Student: Which surface does this nanobody cover on its target, a STAS-like domain-containing protein from Lachnospiraceae?

Target: MAEKLKVKDIINTKLADDNNKGDCIYNEIVELSKKTDEITVDFEGIQLVNTAFLNNAIGRLFNSKEFDLTKSHITITHLGSDMMPLLKESIKVAKLKYMK

Starting nanobody: QVQLQESGGGLVQAGGSLRLSCTASGRSIDNYNMGWFRQAPGKDREFVAAIRWVDGSTDNAGSVKGRFTISRDNAKNTVYLQMNSLKPEDTAVYYCAARNDLGPLRPESAKYWGQGTQVTVSS

Computed backbone of the complex, before any changes:
């Protein structure tokens, strides 16, 4: 059964803009993955993201000792089209850093 | 809510080439991992190739590496499989598949499937 993680509710703000907030989301994803293999990360109500947040929240999943993307499905919803390129860049950077 | 339609299959001699197309409707594939799977008679469906939406990275099954190339054209809502140096063992029904998540596309995790297109490689 899919579980939904609403970013705004976890960080208590519309601004997803620093590393600590990103770590909060990462930690919640790790905890939910112990209960389900389908997690939706929902950005409804978020007005701003930056790479500091996205690197720690999402990019970190790609090289985590605590989480395995081959066993859990992470779906991103309600991330605005203006924010999507930042997510793609954070994932690209994460893959490059850990491939070395 | 995403419908996938394959085309481009047919009969080809060994050593030949084919290009398969998979056109999506209902939604843009910009945030979907797309892939190709195949099933020969009497065998399980097997992974062929996938392309990720987040960074365009691709994976190929070892049996087709160097011979098959997956690509996508988001403006046409279409994914392609270029198949070169075809062998009789490539004979199968080829299926397009999709899922909108961050992880690898696997047969058990694909959410949307096309109807399949037959590829037959004669010796």
């Amino acid at each position: 059964m899919a579980e939904k993680l609403k970013v705004k509710d976890i960080i208590n703000t519309k601004l997803a803009d620093d590393n600590n907030k990103g770590d909060c989301i990462y930690n919640e994803i790790v905890e939910l993955s112990k209960k389900t293999d389908e997690i939706t990360v929902d950005f409804e109500g978020i007005q701003l993201v930056n790479t500091a947040f996205l690197n720690n929240a999402i990019g970190r999943l790609f090289n985590s000792k605590e989480f395995d993307l081959t066993k859990s499905h992470i779906t991103i919803t309600h991330l605005g089209s203006d924010m999507m390129p930042l997510l793609k860049e954070s994932i690209k950077v994460a893959k490059l850093k850990y491939m070395k | 809510q995403v419908q996938l339609q394959e085309s481009g299959g047919g009969l080809v001699q060994a050593g030949g080439s084919l290009r398969l197309s998979c056109t999506a409707s209902g939604r843009s594939i910009d945030n979907y991992n797309m892939g190709w799977f195949r099933q020969a008679p009497g065998k399980d469906r097997e992974f062929v190739a996938a392309i990720r939406w987040v960074d365009g990275s691709t994976d190929n099954a070892g049996s087709v590496k160097g011979r098959f190339t997956i690509s996508r054209d988001n403006a046409k809502n279409t994914v392609y499989l270029q198949m070169n140096s075809l062998k009789p063992e490539d004979t199968a029904v080829y299926y397009c598949a999709a899922r909108n998540d961050l992880g690898p596309l696997r047969p058990e995790s694909a959410k949307y499937w096309g109807q399949g297109t037959q590829v037959t490689v004669s010796s």

Tutor: Its CDR3 loop lies along a strand bearing target His73 to Ile76 and the loop before it, while CDR1 and CDR2 meet a helical stretch from target Met84 to Lys95. Numbering is sequential along each chain, with no antibody scheme. All structures and effects here come from a prediction model, and real binding may differ.

Student: What does S28T/D101I do?

Tutor: Binder Ser28 in CDR1 has no steady contact, while Asp101 in CDR3 hydrogen-bonds to target His73 and rests against it. Predicted binding is reduced, with no reliable placement of the nanobody. Isoleucine cannot make that side-chain bond, but either edit could be responsible.

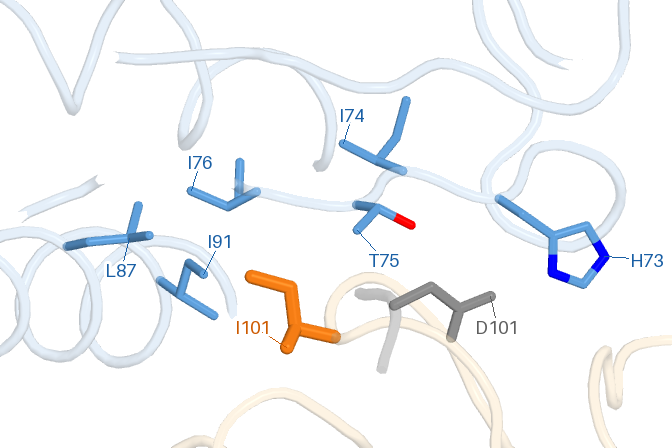
D101I near target His73 to Ile76, with the old side chain gray, the new one orange and target residues blue. Each close-up shows one of several predicted models, with close polar atoms joined by dashes; the description keeps to bonds found in a majority of the models.

Student: And D101I alone?

Tutor: Removing the same His73 bond gives a poorer predicted binder, again without a dependable pose. The starting design seems to need its aspartate.

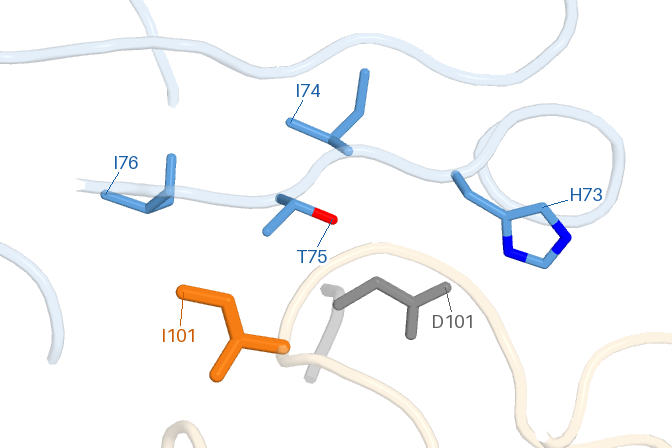
D101I beside target His73, Ile74, Thr75 and Ile76.

Student: What about L102F/P104A?

Tutor: Binder Leu102 nestles against target Phe62, Ile74 and Ile76, sharing a backbone hydrogen bond with Ile74, and Pro104 leans on target Thr70. The variant is expected to be a weaker binder, and its position is uncertain. The ring may be too bulky, or losing proline may loosen CDR3.

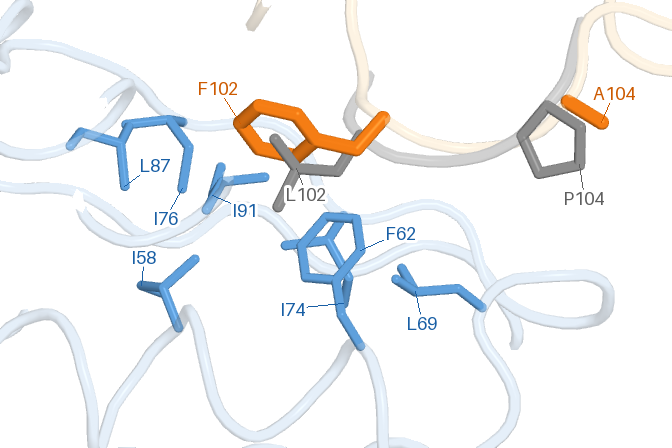
L102F/P104A with target Phe62, Leu69, Ile74 and Ile76.

Student: How does L102Y/G103S fare?

Tutor: It replaces that leucine and binder Gly103, which grazes target Leu69. Predicted binding is reduced, and no convincing complex emerges. A hydroxyl-bearing ring may suit the greasy patch poorly, or the loop may need glycine's flexibility.

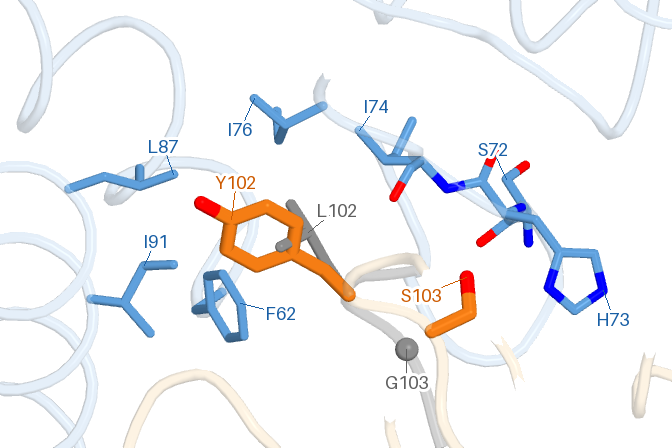
L102Y/G103S with target Phe62, Ser72, Ile74 and Ile76.

Student: What happens with R99E?

Tutor: Binder Arg99 in CDR3 forms a salt bridge with target Glu38 and lies against His73. The variant is a poorer predicted binder, with no settled pose. Two neighboring negative charges would plausibly repel.

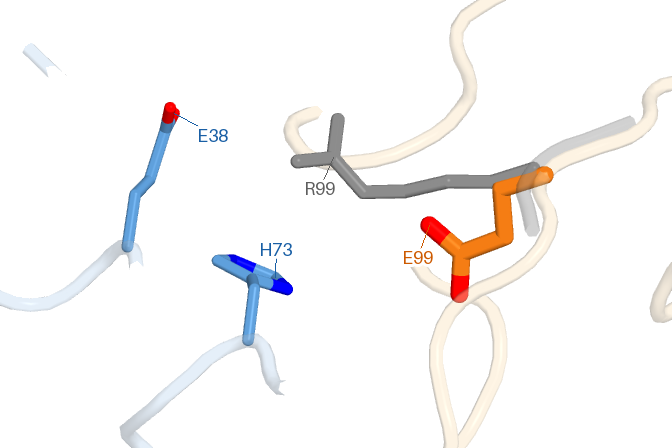
R99E beside target Glu38 and His73.

Student: And G103A/P104R?

Tutor: These binder residues lie by target Leu69 and Thr70. Predicted binding is reduced, and the model cannot place the variant with confidence. Glycine and proline both have unusual backbone preferences, so either replacement might distort the loop.

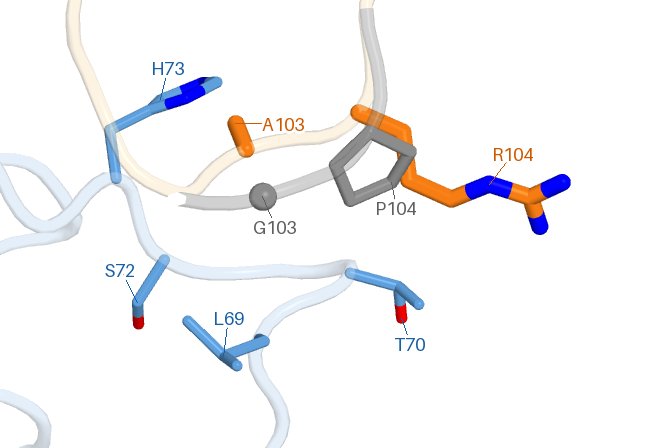
G103A/P104R with target Leu69, Thr70, Ser72 and His73.

Student: What does R99N do?

Tutor: It removes the arginine that meets target Glu38 and His73. Predicted binding is improved, making this the best design so far. Asn99 has no steady contact. Binder Leu102 gains target Leu69, while hydrogen bonds from binder Asn100 to Thr75 and Arg106 to His73 disappear. The salt bridge appears dispensable, and a smaller, uncharged residue may let CDR3 settle differently.

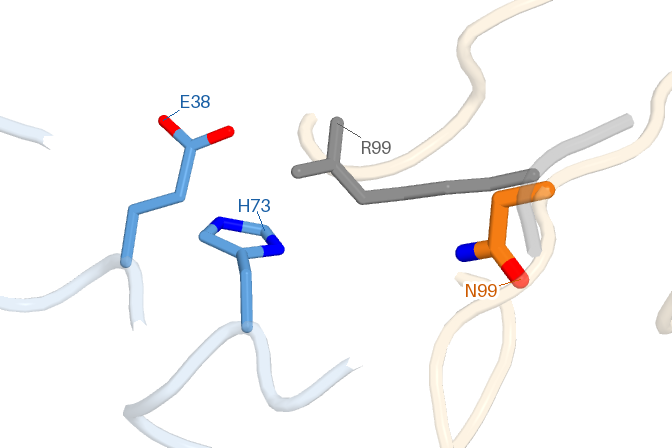
R99N beside target Glu38 and His73.

Student: Building on that, what about D55W/P104Q?

Tutor: Binder Asp55 in CDR2 lies against target Lys95 in a salt bridge, and Pro104 touches Thr70. The variant is expected to be a far weaker binder, with no trustworthy pose. Losing the charge pair, adding bulk or freeing the proline's backbone could each contribute.

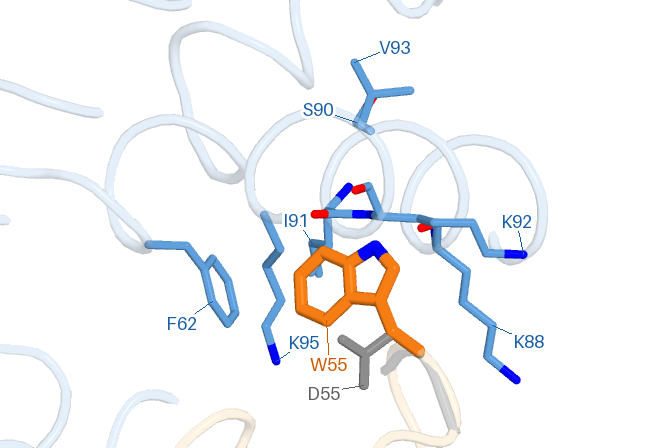
D55W near target Lys88, Ile91, Lys92 and Lys95.

Student: How about N31Q/K111R?

Tutor: Binder Asn31 in CDR1 has no lasting contact, and Lys111 in CDR3 only brushes target Glu38 and Thr75. This is a better predicted binder, and both edits are kept. Gln31 reaches target Met84 and Arg111 forms a salt bridge with Glu38, though Leu102 loses Leu69. Longer reach may help at either position.

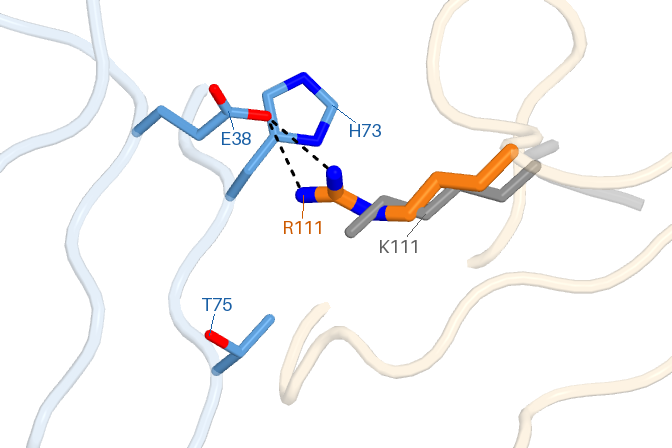
K111R with target Glu38, His73 and Thr75.

Student: And N100T/D101I?

Tutor: Binder Asn100 now skims target Ile74 and Thr75, while Asp101 still bonds to His73. Predicted binding is reduced. The nanobody shifts, with Thr100 hydrogen-bonding to the Ile74 backbone and Ile101 touching Ile76. CDR2 gains helix contacts, but these may not repay losing the His73 bond and the Asp55 bridge to target Lys95.

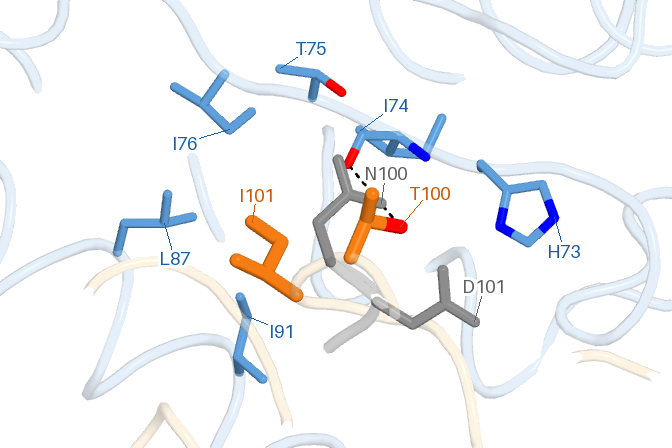
N100T/D101I with target His73 to Ile76, Leu87 and Ile91.

Student: What does D101I alone do in this background?

Tutor: It again replaces the aspartate holding target His73, and is expected to be a weaker binder. The pose moves, Ile101 makes a backbone hydrogen bond with target Lys95, and binder Gln31 trades Met84 for Ile76. Without that hold, CDR3 seems to drift toward the helix.

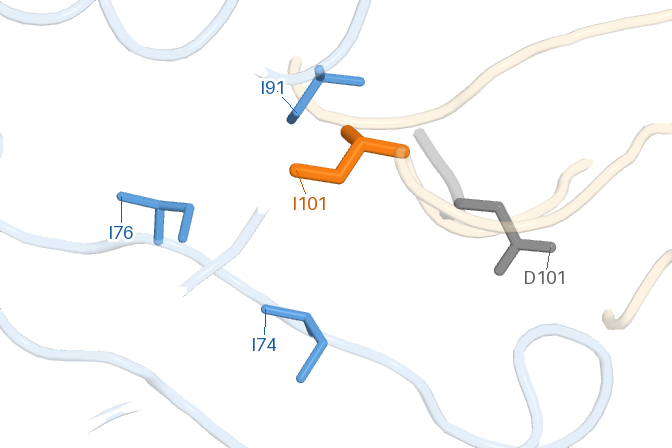
D101I with target Ile74, Ile76 and Ile91.

Student: What about D30E?

Tutor: Binder Asp30 in CDR1, initially paired with target Lys88, hardly touches it in the best design so far. Predicted binding is essentially unchanged, and the edit is not kept. Glu30 is just as peripheral, so extra length seems to add little.

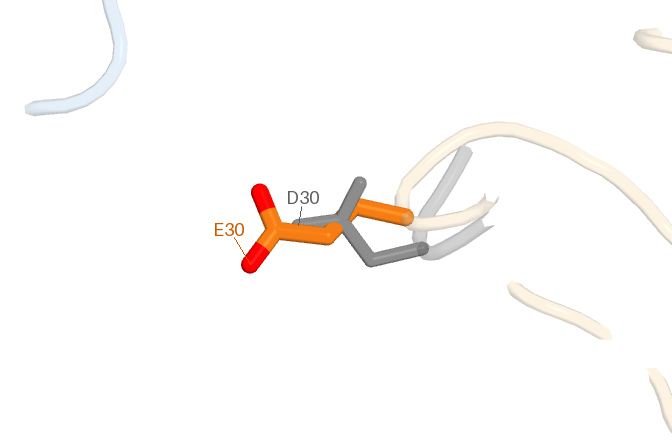
D30E, with no target residue close enough to draw.

Student: And D101I/R111K?

Tutor: Binder Asp101 holds target His73, and Arg111 pairs with Glu38. The result is a poorer predicted binder. Lys111 keeps the bridge and touches His73, but the nanobody shifts and Ile101 meets target Ile91 and Lys95. This resembles D101I alone, so the lysine need not be the cause.

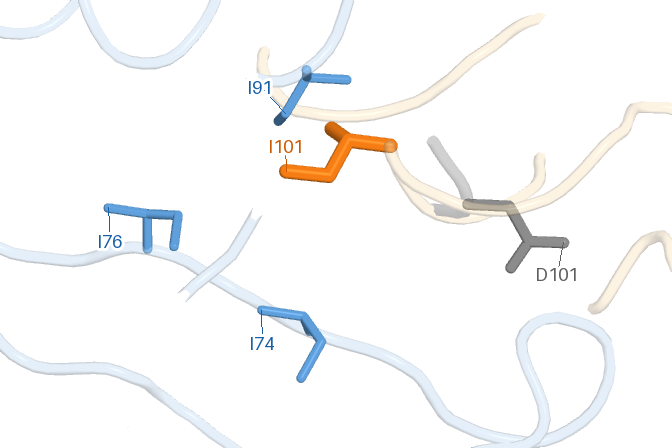
D101I near target Ile74, Ile76 and Ile91.

Student: What happens with N99L/D101I?

Tutor: Binder Asn99 has no steady partner, and Asp101 bonds to target His73. Predicted binding is improved, and both edits carry forward. The pose shifts, but Ile101 stays against His73. Binder Tyr32 joins it there, Gln31 moves from Met84 to Ile76, and Asp55 leaves Lys95. Since D101I alone reduces predicted binding in the same background, Leu99 makes the difference. It has no steady target contact either, so it may act by shaping CDR3.

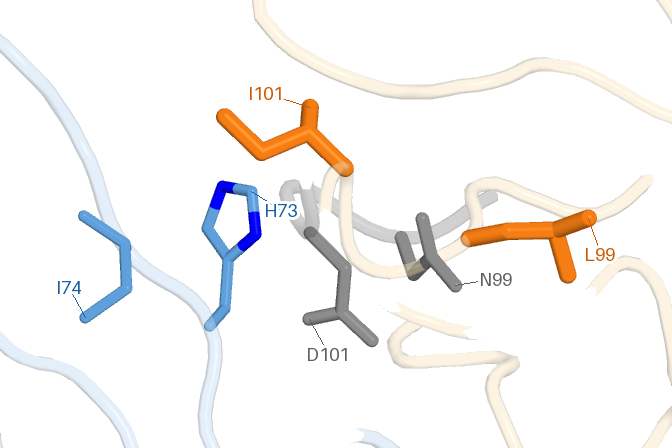
N99L/D101I beside target His73 and Ile74.

Student: What does N100T do now?

Tutor: In this pose, binder Asn100 hydrogen-bonds to the backbone of target Thr70 and Ser72 and touches His73. The variant is expected to be a stronger binder, so the edit stays. Thr100 bonds to the Leu69 backbone and fits against Ser72 and His73. Binder Ile101 gains Ile74, Leu102 swaps Ile74 for Leu69, and Arg111 presses against Glu38. A compact, branched side chain may seat the loop better, apparently with help from Leu99, since N100T/D101I reduces predicted binding without it.

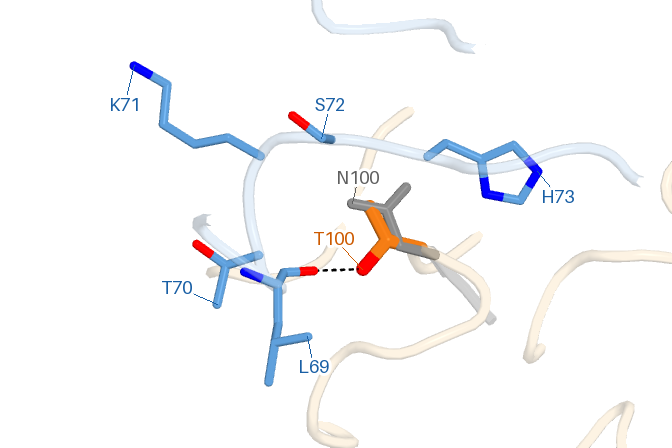
N100T along target Leu69 to His73.

Student: And Y32F/S109W?

Tutor: Binder Tyr32 rests on target His73, and Ser109 in CDR3 lightly touches Thr70. This is a much poorer predicted binder, with no reliable placement. Tryptophan may crowd the target loop, or the tyrosine hydroxyl may matter, and the trial cannot separate the two.

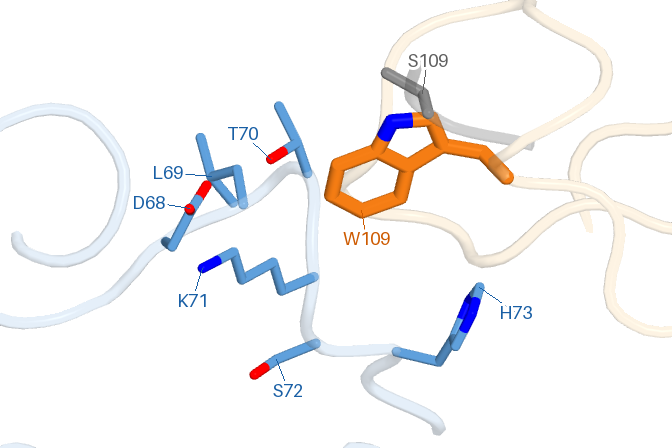
S109W beside target Asp68 to His73.

Student: Which design comes out best overall?

Tutor: The one carrying N31Q/R99L/N100T/D101I/K111R relative to the start. It is expected to be a far stronger binder, and its interface is modelled with confidence.

Final nanobody: QVQLQESGGGLVQAGGSLRLSCTASGRSIDQYNMGWFRQAPGKDREFVAAIRWVDGSTDNAGSVKGRFTISRDNAKNTVYLQMNSLKPEDTAVYYCAALTILGPLRPESARYWGQGTQVTVSS

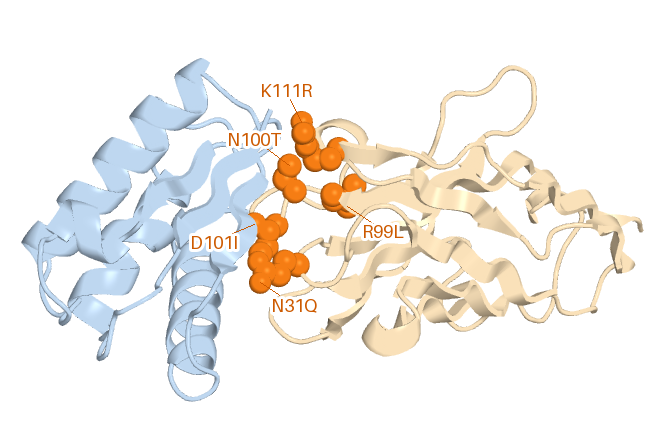
The final complex, with the target pale blue, the binder pale orange and side chains that differ from the start as orange spheres.

Student: So what does this target want from a binder?

Tutor: The predictions favor a CDR3 fitted closely around target His73, with a small hydrogen-bonding threonine at binder position 100 and isoleucine at 101, provided leucine occupies 99. Binder Leu102 supplies nonpolar contact with target Leu61, Phe62, Leu69 and Ile91, while Trp53 and Val54 cover the helix around Lys88 and Ile91. At the edges, binder Gln31 bonds to the Ile76 backbone, Arg27 and Arg111 meet acidic target Glu38, and Asp55 pairs with Lys92.

The predictions disfavor glutamate at binder position 99, and Ile101 without Leu99. They also argue against aromatic residues at 102, tryptophan at 55 or 109, and replacing Gly103 or Pro104, though those warnings rest only on paired edits.